# Design review of a minibinder against a halobacterial HEAT repeat-containing protein

The starting design was an 86-residue minibinder that sat with its third and fourth helices against a HEAT repeat-containing protein from Halobacteria.

Target sequence: MPSKRSLFQQSVAKSASRETRREAVSELRRIGAVDQLSTLTQTNGIAGPIRRAAVRKLKELGATEALETISESRAVDPAIREQAQL

Starting design: MSKEEVERIRELASKVDSMESFLEFHDALAELAKENGVSETLRNHIELLGEVVIEWFRSGDADSEDVRKVVDNFLAVLDEIRDANQ

Folding the sequences together gives this model.
Amino acid sequence: MPSKRSLFQQSVAKSASRETRREAVSELRRIGAVDQLSTLTQTNGIAGPIRRAAVRKLKELGATEALETISESRAVDPAIREQAQL
Amino acid sequence: MSKEEVERIRELASKVDSMESFLEFHDALAELAKENGVSETLRNHIELLGEVVIEWFRSGDADSEDVRKVVDNFLAVLDEIRDANQ
Repeated sequence: MPSKRSLFQQSVAKSASRETRREAVSELRRIGAVDQLSTLTQTNGIAGPIRRAAVRKLKELGATEALETISESRAVDPAIREQAQL
Repeated sequence: MSKEEVERIRELASKVDSMESFLEFHDALAELAKENGVSETLRNHIELLGEVVIEWFRSGDADSEDVRKVVDNFLAVLDEIRDANQ
């Protein structure tokens, strides 16, 4: 059965198809994996579409505290920070 | 935490170019975080961020530029730990 950890690994696995990675991000949202989604948004080496999808999922979950942290972090890509603003 | 500990971790970060050098860096940072009593959220972020790089090295997909971007994210975490303890 897919866990938060296995879905997270799938979402960043370059060996997985783009569709598989996007499905993993959607599943992380379905199970409420805020920590995993937050790390995806903050990790500048991960593909931009995955990072943007993760921000959108955090918004859908109403993860206000995580979004605030992301929007204030100078380590996070400026476009992602702007997207995370409430 | 001491300037010597921070400088050691920064030196380890500068040498990351393989699974082994990454694990040495990551283990040192995780231990520093544990010693300084950082939040569960930050500890989880450190662990998840490490899983990204481990997955890429294990699968043979570790692009040096992407790995460097993730190492830079870790250095921002180091700064956060340092700032919290001042």

All structures and binding effects described here were computed by a prediction model, not measured in a laboratory.

On binder helix 3, Leu48, Leu49 and Val52 covered a largely nonpolar patch around target Phe8, Val12, Thr39 and Thr43, flanked by polar contacts. The following loop and helix 4 met target Lys14 and the stretch from Gln42 to Gly45.

Step 1. Leu48Asn in binder helix 3 weakened predicted binding. Leucine had rested against target Phe8, Asp35, Gln36 and Thr39, whereas asparagine reached only Phe8 and Thr39. A polar amide was probably a poor substitute for a hydrocarbon beside the aromatic ring.

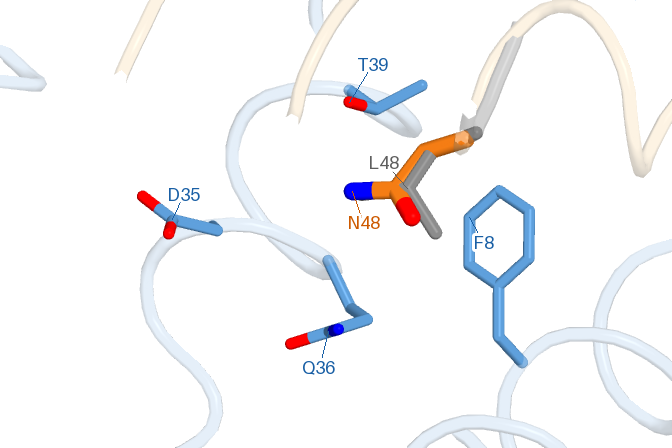
Leu48Asn, with the old side chain in gray, the new one in orange, and target Phe8, Asp35, Gln36 and Thr39 in blue. These views use one predicted model apiece and draw its polar contacts as dashes; the description keeps to bonds found in a majority of the models.

Step 2. The modelled interface for Leu48Ala was far worse than that of the best design so far. Alanine also lost target Asp35 and Gln36, and its methyl group presumably left the patch underfilled. A new salt bridge from binder Asp83 to target Arg74 did not compensate.

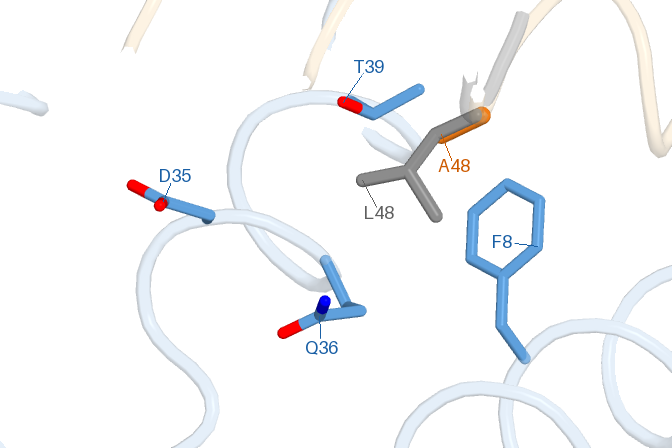
Leu48Ala beside target Phe8, Asp35, Gln36 and Thr39.

Step 3. The Val52Glu variant was predicted to bind far less strongly. Valine, on helix 3, had nestled among target Phe8, Val12 and Ile46. With glutamate the binder could not be placed reliably, plausibly because burying a charge among those nonpolar groups was too costly.

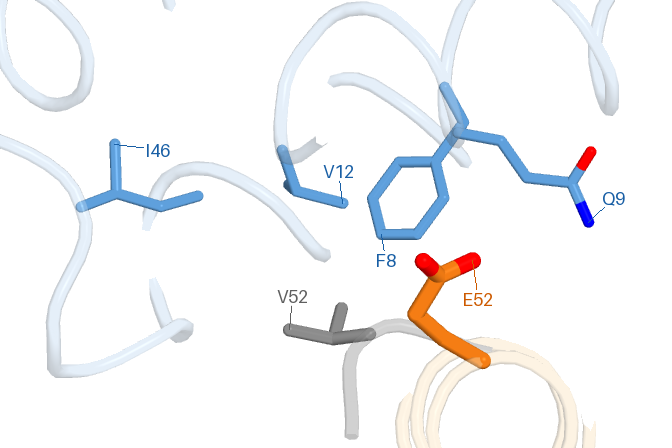
Val52Glu with target Phe8, Gln9, Val12 and Ile46.

Step 4. Asp66Ala in binder helix 4 greatly weakened computed binding. The salt bridge to target Lys14 disappeared, and alanine only grazed Lys14 and Gly45. Binder Asp63 paired with the lysine instead, but binder Val52 and Val70 lost their packing against target Ile46 and Thr43, suggesting that the original bridge helped seat both helices.

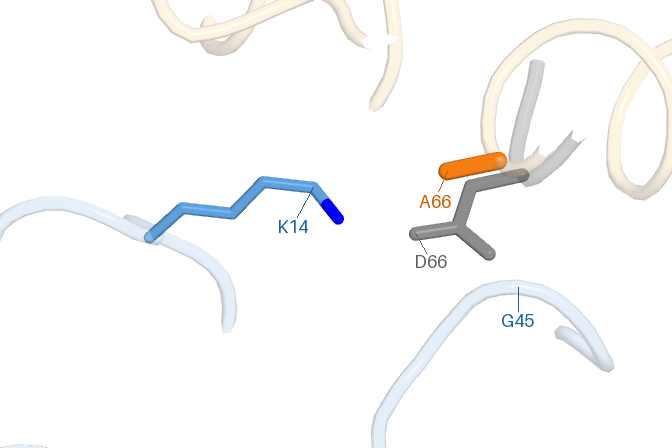
Asp66Ala beside target Lys14 and Gly45.

Step 5. With Asp66Tyr, the predicted interface was far worse than in the best design so far. Tyrosine lay against target Lys14 without offering it an opposite charge, and binder Val52 and Val70 lost the same contacts as with alanine. Bulk apparently could not replace the salt bridge.

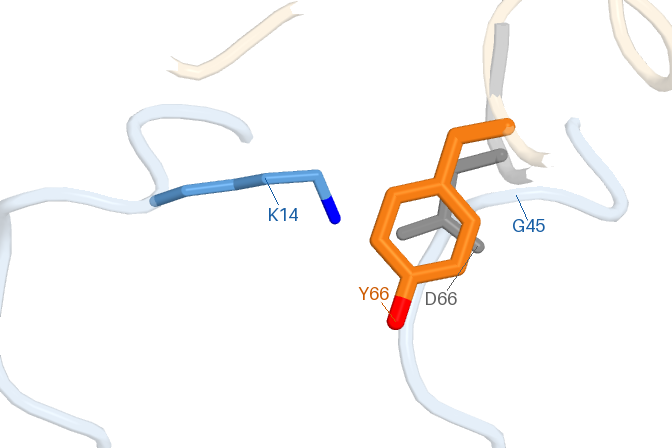
Asp66Tyr beside target Lys14 and Gly45.

Step 6. The Asp61Thr variant was expected to bind more strongly. This binder loop position kept its packing against target Lys14 but gave up a backbone hydrogen bond to it. Threonine may have suited the loop or the lysine's hydrocarbon stem, though the contacts did not explain the gain. The change was carried forward.

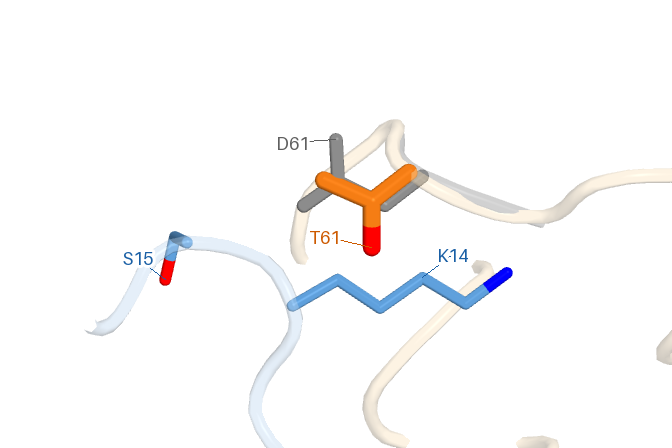
Asp61Thr near target Lys14 and Ser15.

Step 7. His45Ser in binder helix 3 sharply weakened predicted binding. Histidine had hydrogen-bonded to target Thr39 and leaned on both Thr39 and Gln42. Serine made no lasting contact, probably because its hydroxyl could not span the distance that the ring had covered.

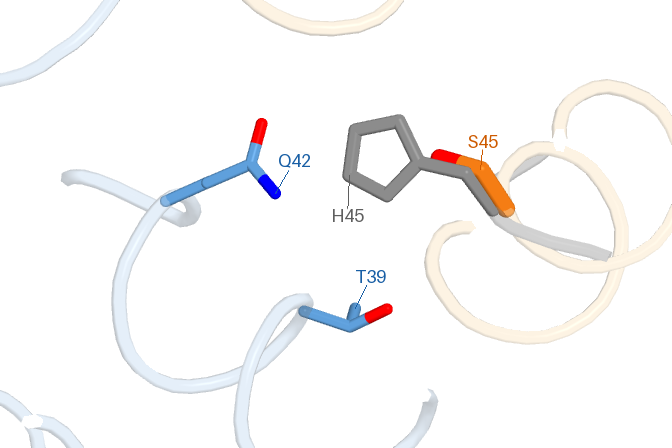
His45Ser with target Thr39 and Gln42.

Step 8. The computed interface for Met19Glu was much worse than that of the best design so far. Neither residue at this helix 2 position touched the target consistently, yet binder Glu51 and Glu55 lost their packing against target Phe8 and Val12. Direct contacts offered no explanation, although the new charge may have disturbed the binder's own fold.

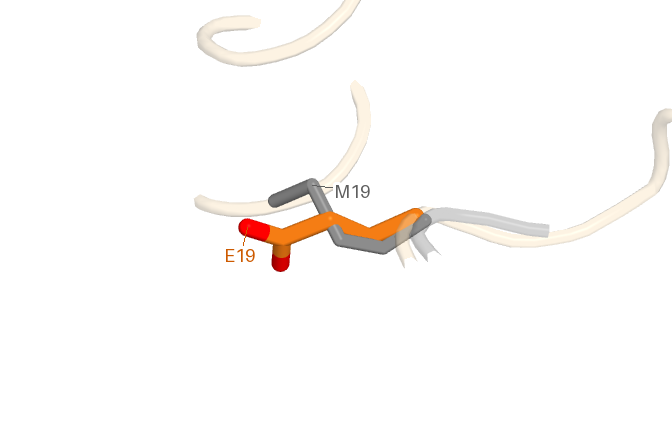
Met19Glu, with no target residue close enough to be drawn.

Step 9. The Asn73Gln variant was predicted to bind less strongly. On helix 4, the longer amide kept the hydrogen bond to the backbone of target Gln42, but traded the one to target Asn44 for packing against that residue and Ala75. Binder Glu51 and Val70 also lost packing contacts. The extra length probably spoiled the hydrogen-bond geometry.

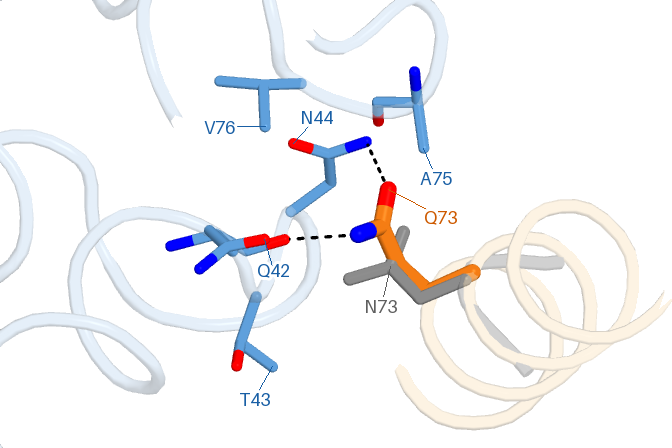
Asn73Gln among target Gln42, Thr43, Asn44, Ala75 and Val76.

Step 10. Leu48Asp in the binder greatly reduced modelled binding. Of the leucine's partners only target Phe8 remained, and binder Glu51 and Glu55 lost packing too, although binder Glu47 gained a salt bridge to target Arg5. A carboxylate likely suited neither the nonpolar patch nor the like charge of target Asp35.

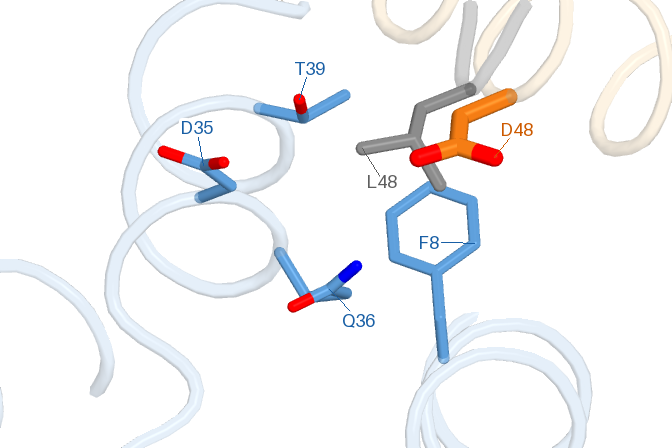
Leu48Asp beside target Phe8, Asp35, Gln36 and Thr39.

Step 11. The predicted interface for Lys69Gln was worse than that of the best design so far. Both side chains lay against target Asn44 and Gly45 from helix 4, so the contacts did not account for the decline. The lysine's charge or reach may have mattered.

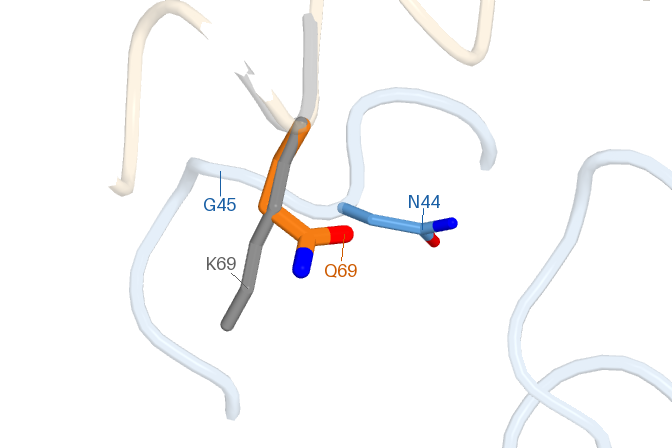
Lys69Gln next to target Asn44 and Gly45.

Step 12. The Glu51Ser variant was expected to bind less strongly. Glutamate had reached from helix 3 to form a salt bridge with target Arg5 while resting on Phe8. Serine merely brushed Phe8, and binder Leu48, Leu49 and Glu55 each lost some packing. Both length and charge probably contributed, but this change did not separate them.

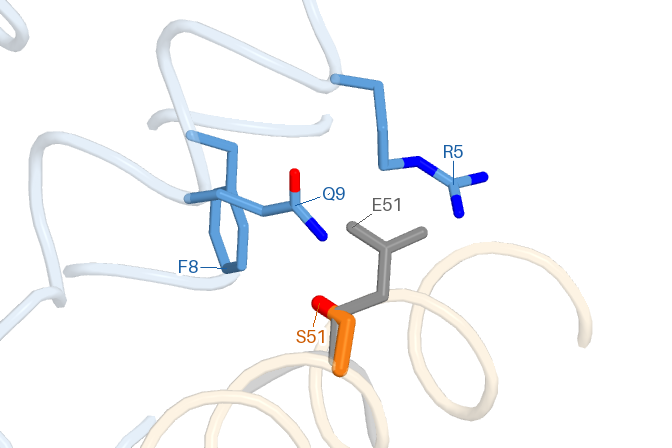
Glu51Ser with target Arg5, Phe8 and Gln9.

Step 13. Asp66Ser in the binder weakened computed binding. A hydrogen bond to target Lys14 replaced the salt bridge, packing against target Gly45 was lost, and binder Asp63 again paired with the lysine. The hydroxyl may have preserved part of the aspartate's role, though the larger losses with alanine and tyrosine had come in a design without Thr61.

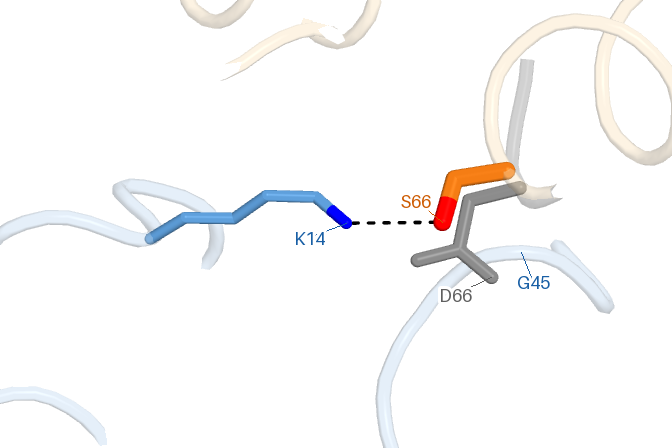
Asp66Ser beside target Lys14 and Gly45.

Step 14. With Val52Arg, the modelled interface was far worse than in the best design so far. The binder docked differently, and arginine hydrogen-bonded to the backbone of target Ala75 instead of sitting among Phe8, Val12 and Ile46. As with glutamate, the nonpolar site seemed unable to accept a longer, charged side chain.

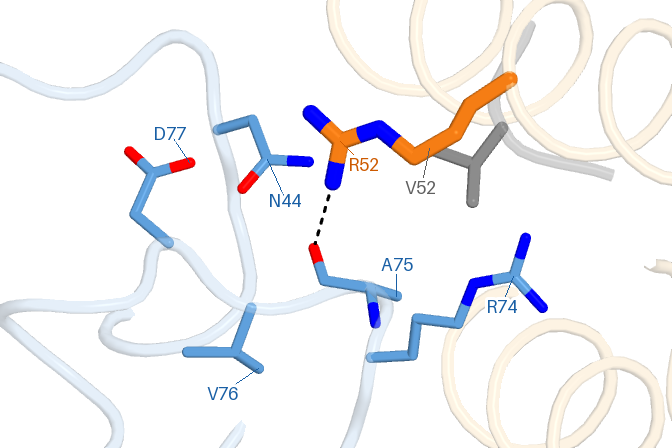
Val52Arg, with the old binder laid onto the new pose near target Asn44, Arg74, Ala75, Val76 and Asp77.

Step 15. The Asn73Asp variant was predicted to bind more strongly. Aspartate gave up the bond to the backbone of target Gln42, but hydrogen-bonded to both the backbone and side chain of target Asn44 and packed against it. A carboxylate of the same length as asparagine probably matched the hydrogen-bond donors of this loop better. The change was carried forward.

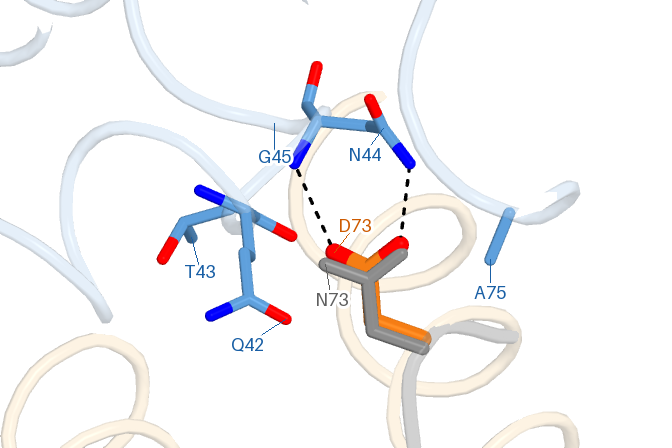
Asn73Asp among target Gln42, Thr43, Asn44, Gly45 and Ala75.

Step 16. Asp63Glu in the binder loop left predicted binding about as it was. Aspartate had hardly reached target Lys14, whereas glutamate formed a salt bridge with it. The lysine already had binder Asp66 as a partner, so another acid may have added little. The change was not kept.

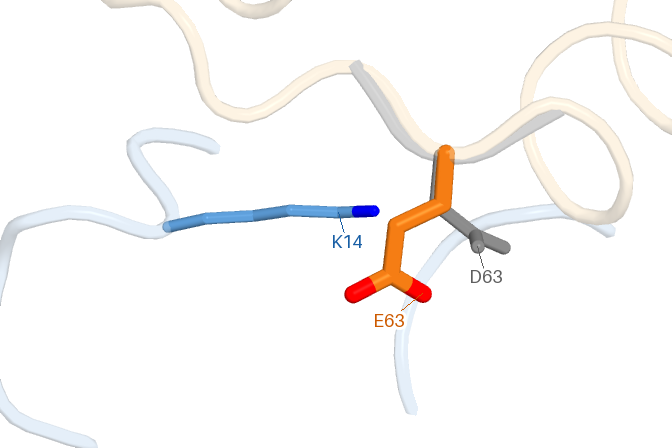
Asp63Glu near target Lys14.

The best design overall carried Asp61Thr and Asn73Asp. It was predicted to bind far better than the starting design, and its interface was modelled with confidence.

Final design: MSKEEVERIRELASKVDSMESFLEFHDALAELAKENGVSETLRNHIELLGEVVIEWFRSGTADSEDVRKVVDDFLAVLDEIRDANQ

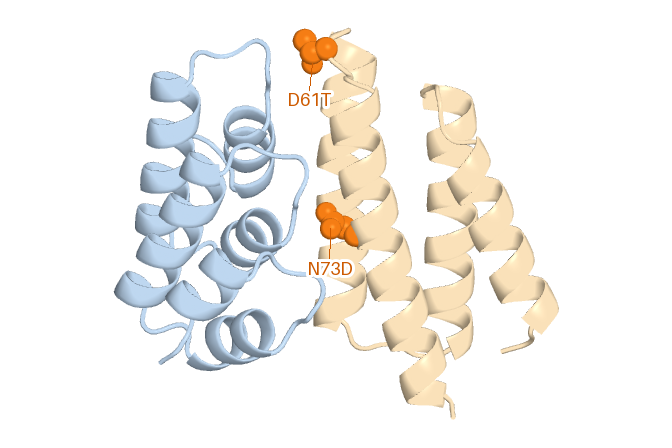
The final complex, with the target in pale blue, the binder in pale orange, and the Asp61Thr and Asn73Asp side chains as orange spheres.

Against this target, the predictions favored a nonpolar center on binder helix 3, with Leu48 and Val52 covering the patch around target Phe8. Beside it they favored side chains with reach: binder His45 to hydrogen-bond with target Thr39, and binder Glu51 to pair with target Arg5. Binder Asn44, Leu49, Glu55, Trp56 and Val70 also made contacts but were never varied.

Facing the target's loops, the predictions favored short acids, with binder Asp66 at target Lys14 and binder Asp73 at target Asn44. They also preferred binder Thr61 and Lys69, for less evident reasons. They disfavored small or polar residues at binder position 48, either charge at 52, shortening to serine at 45 or 51, neutral residues at 66, a longer amide at 73, and glutamate in place of Met19, even though that residue lay away from the interface.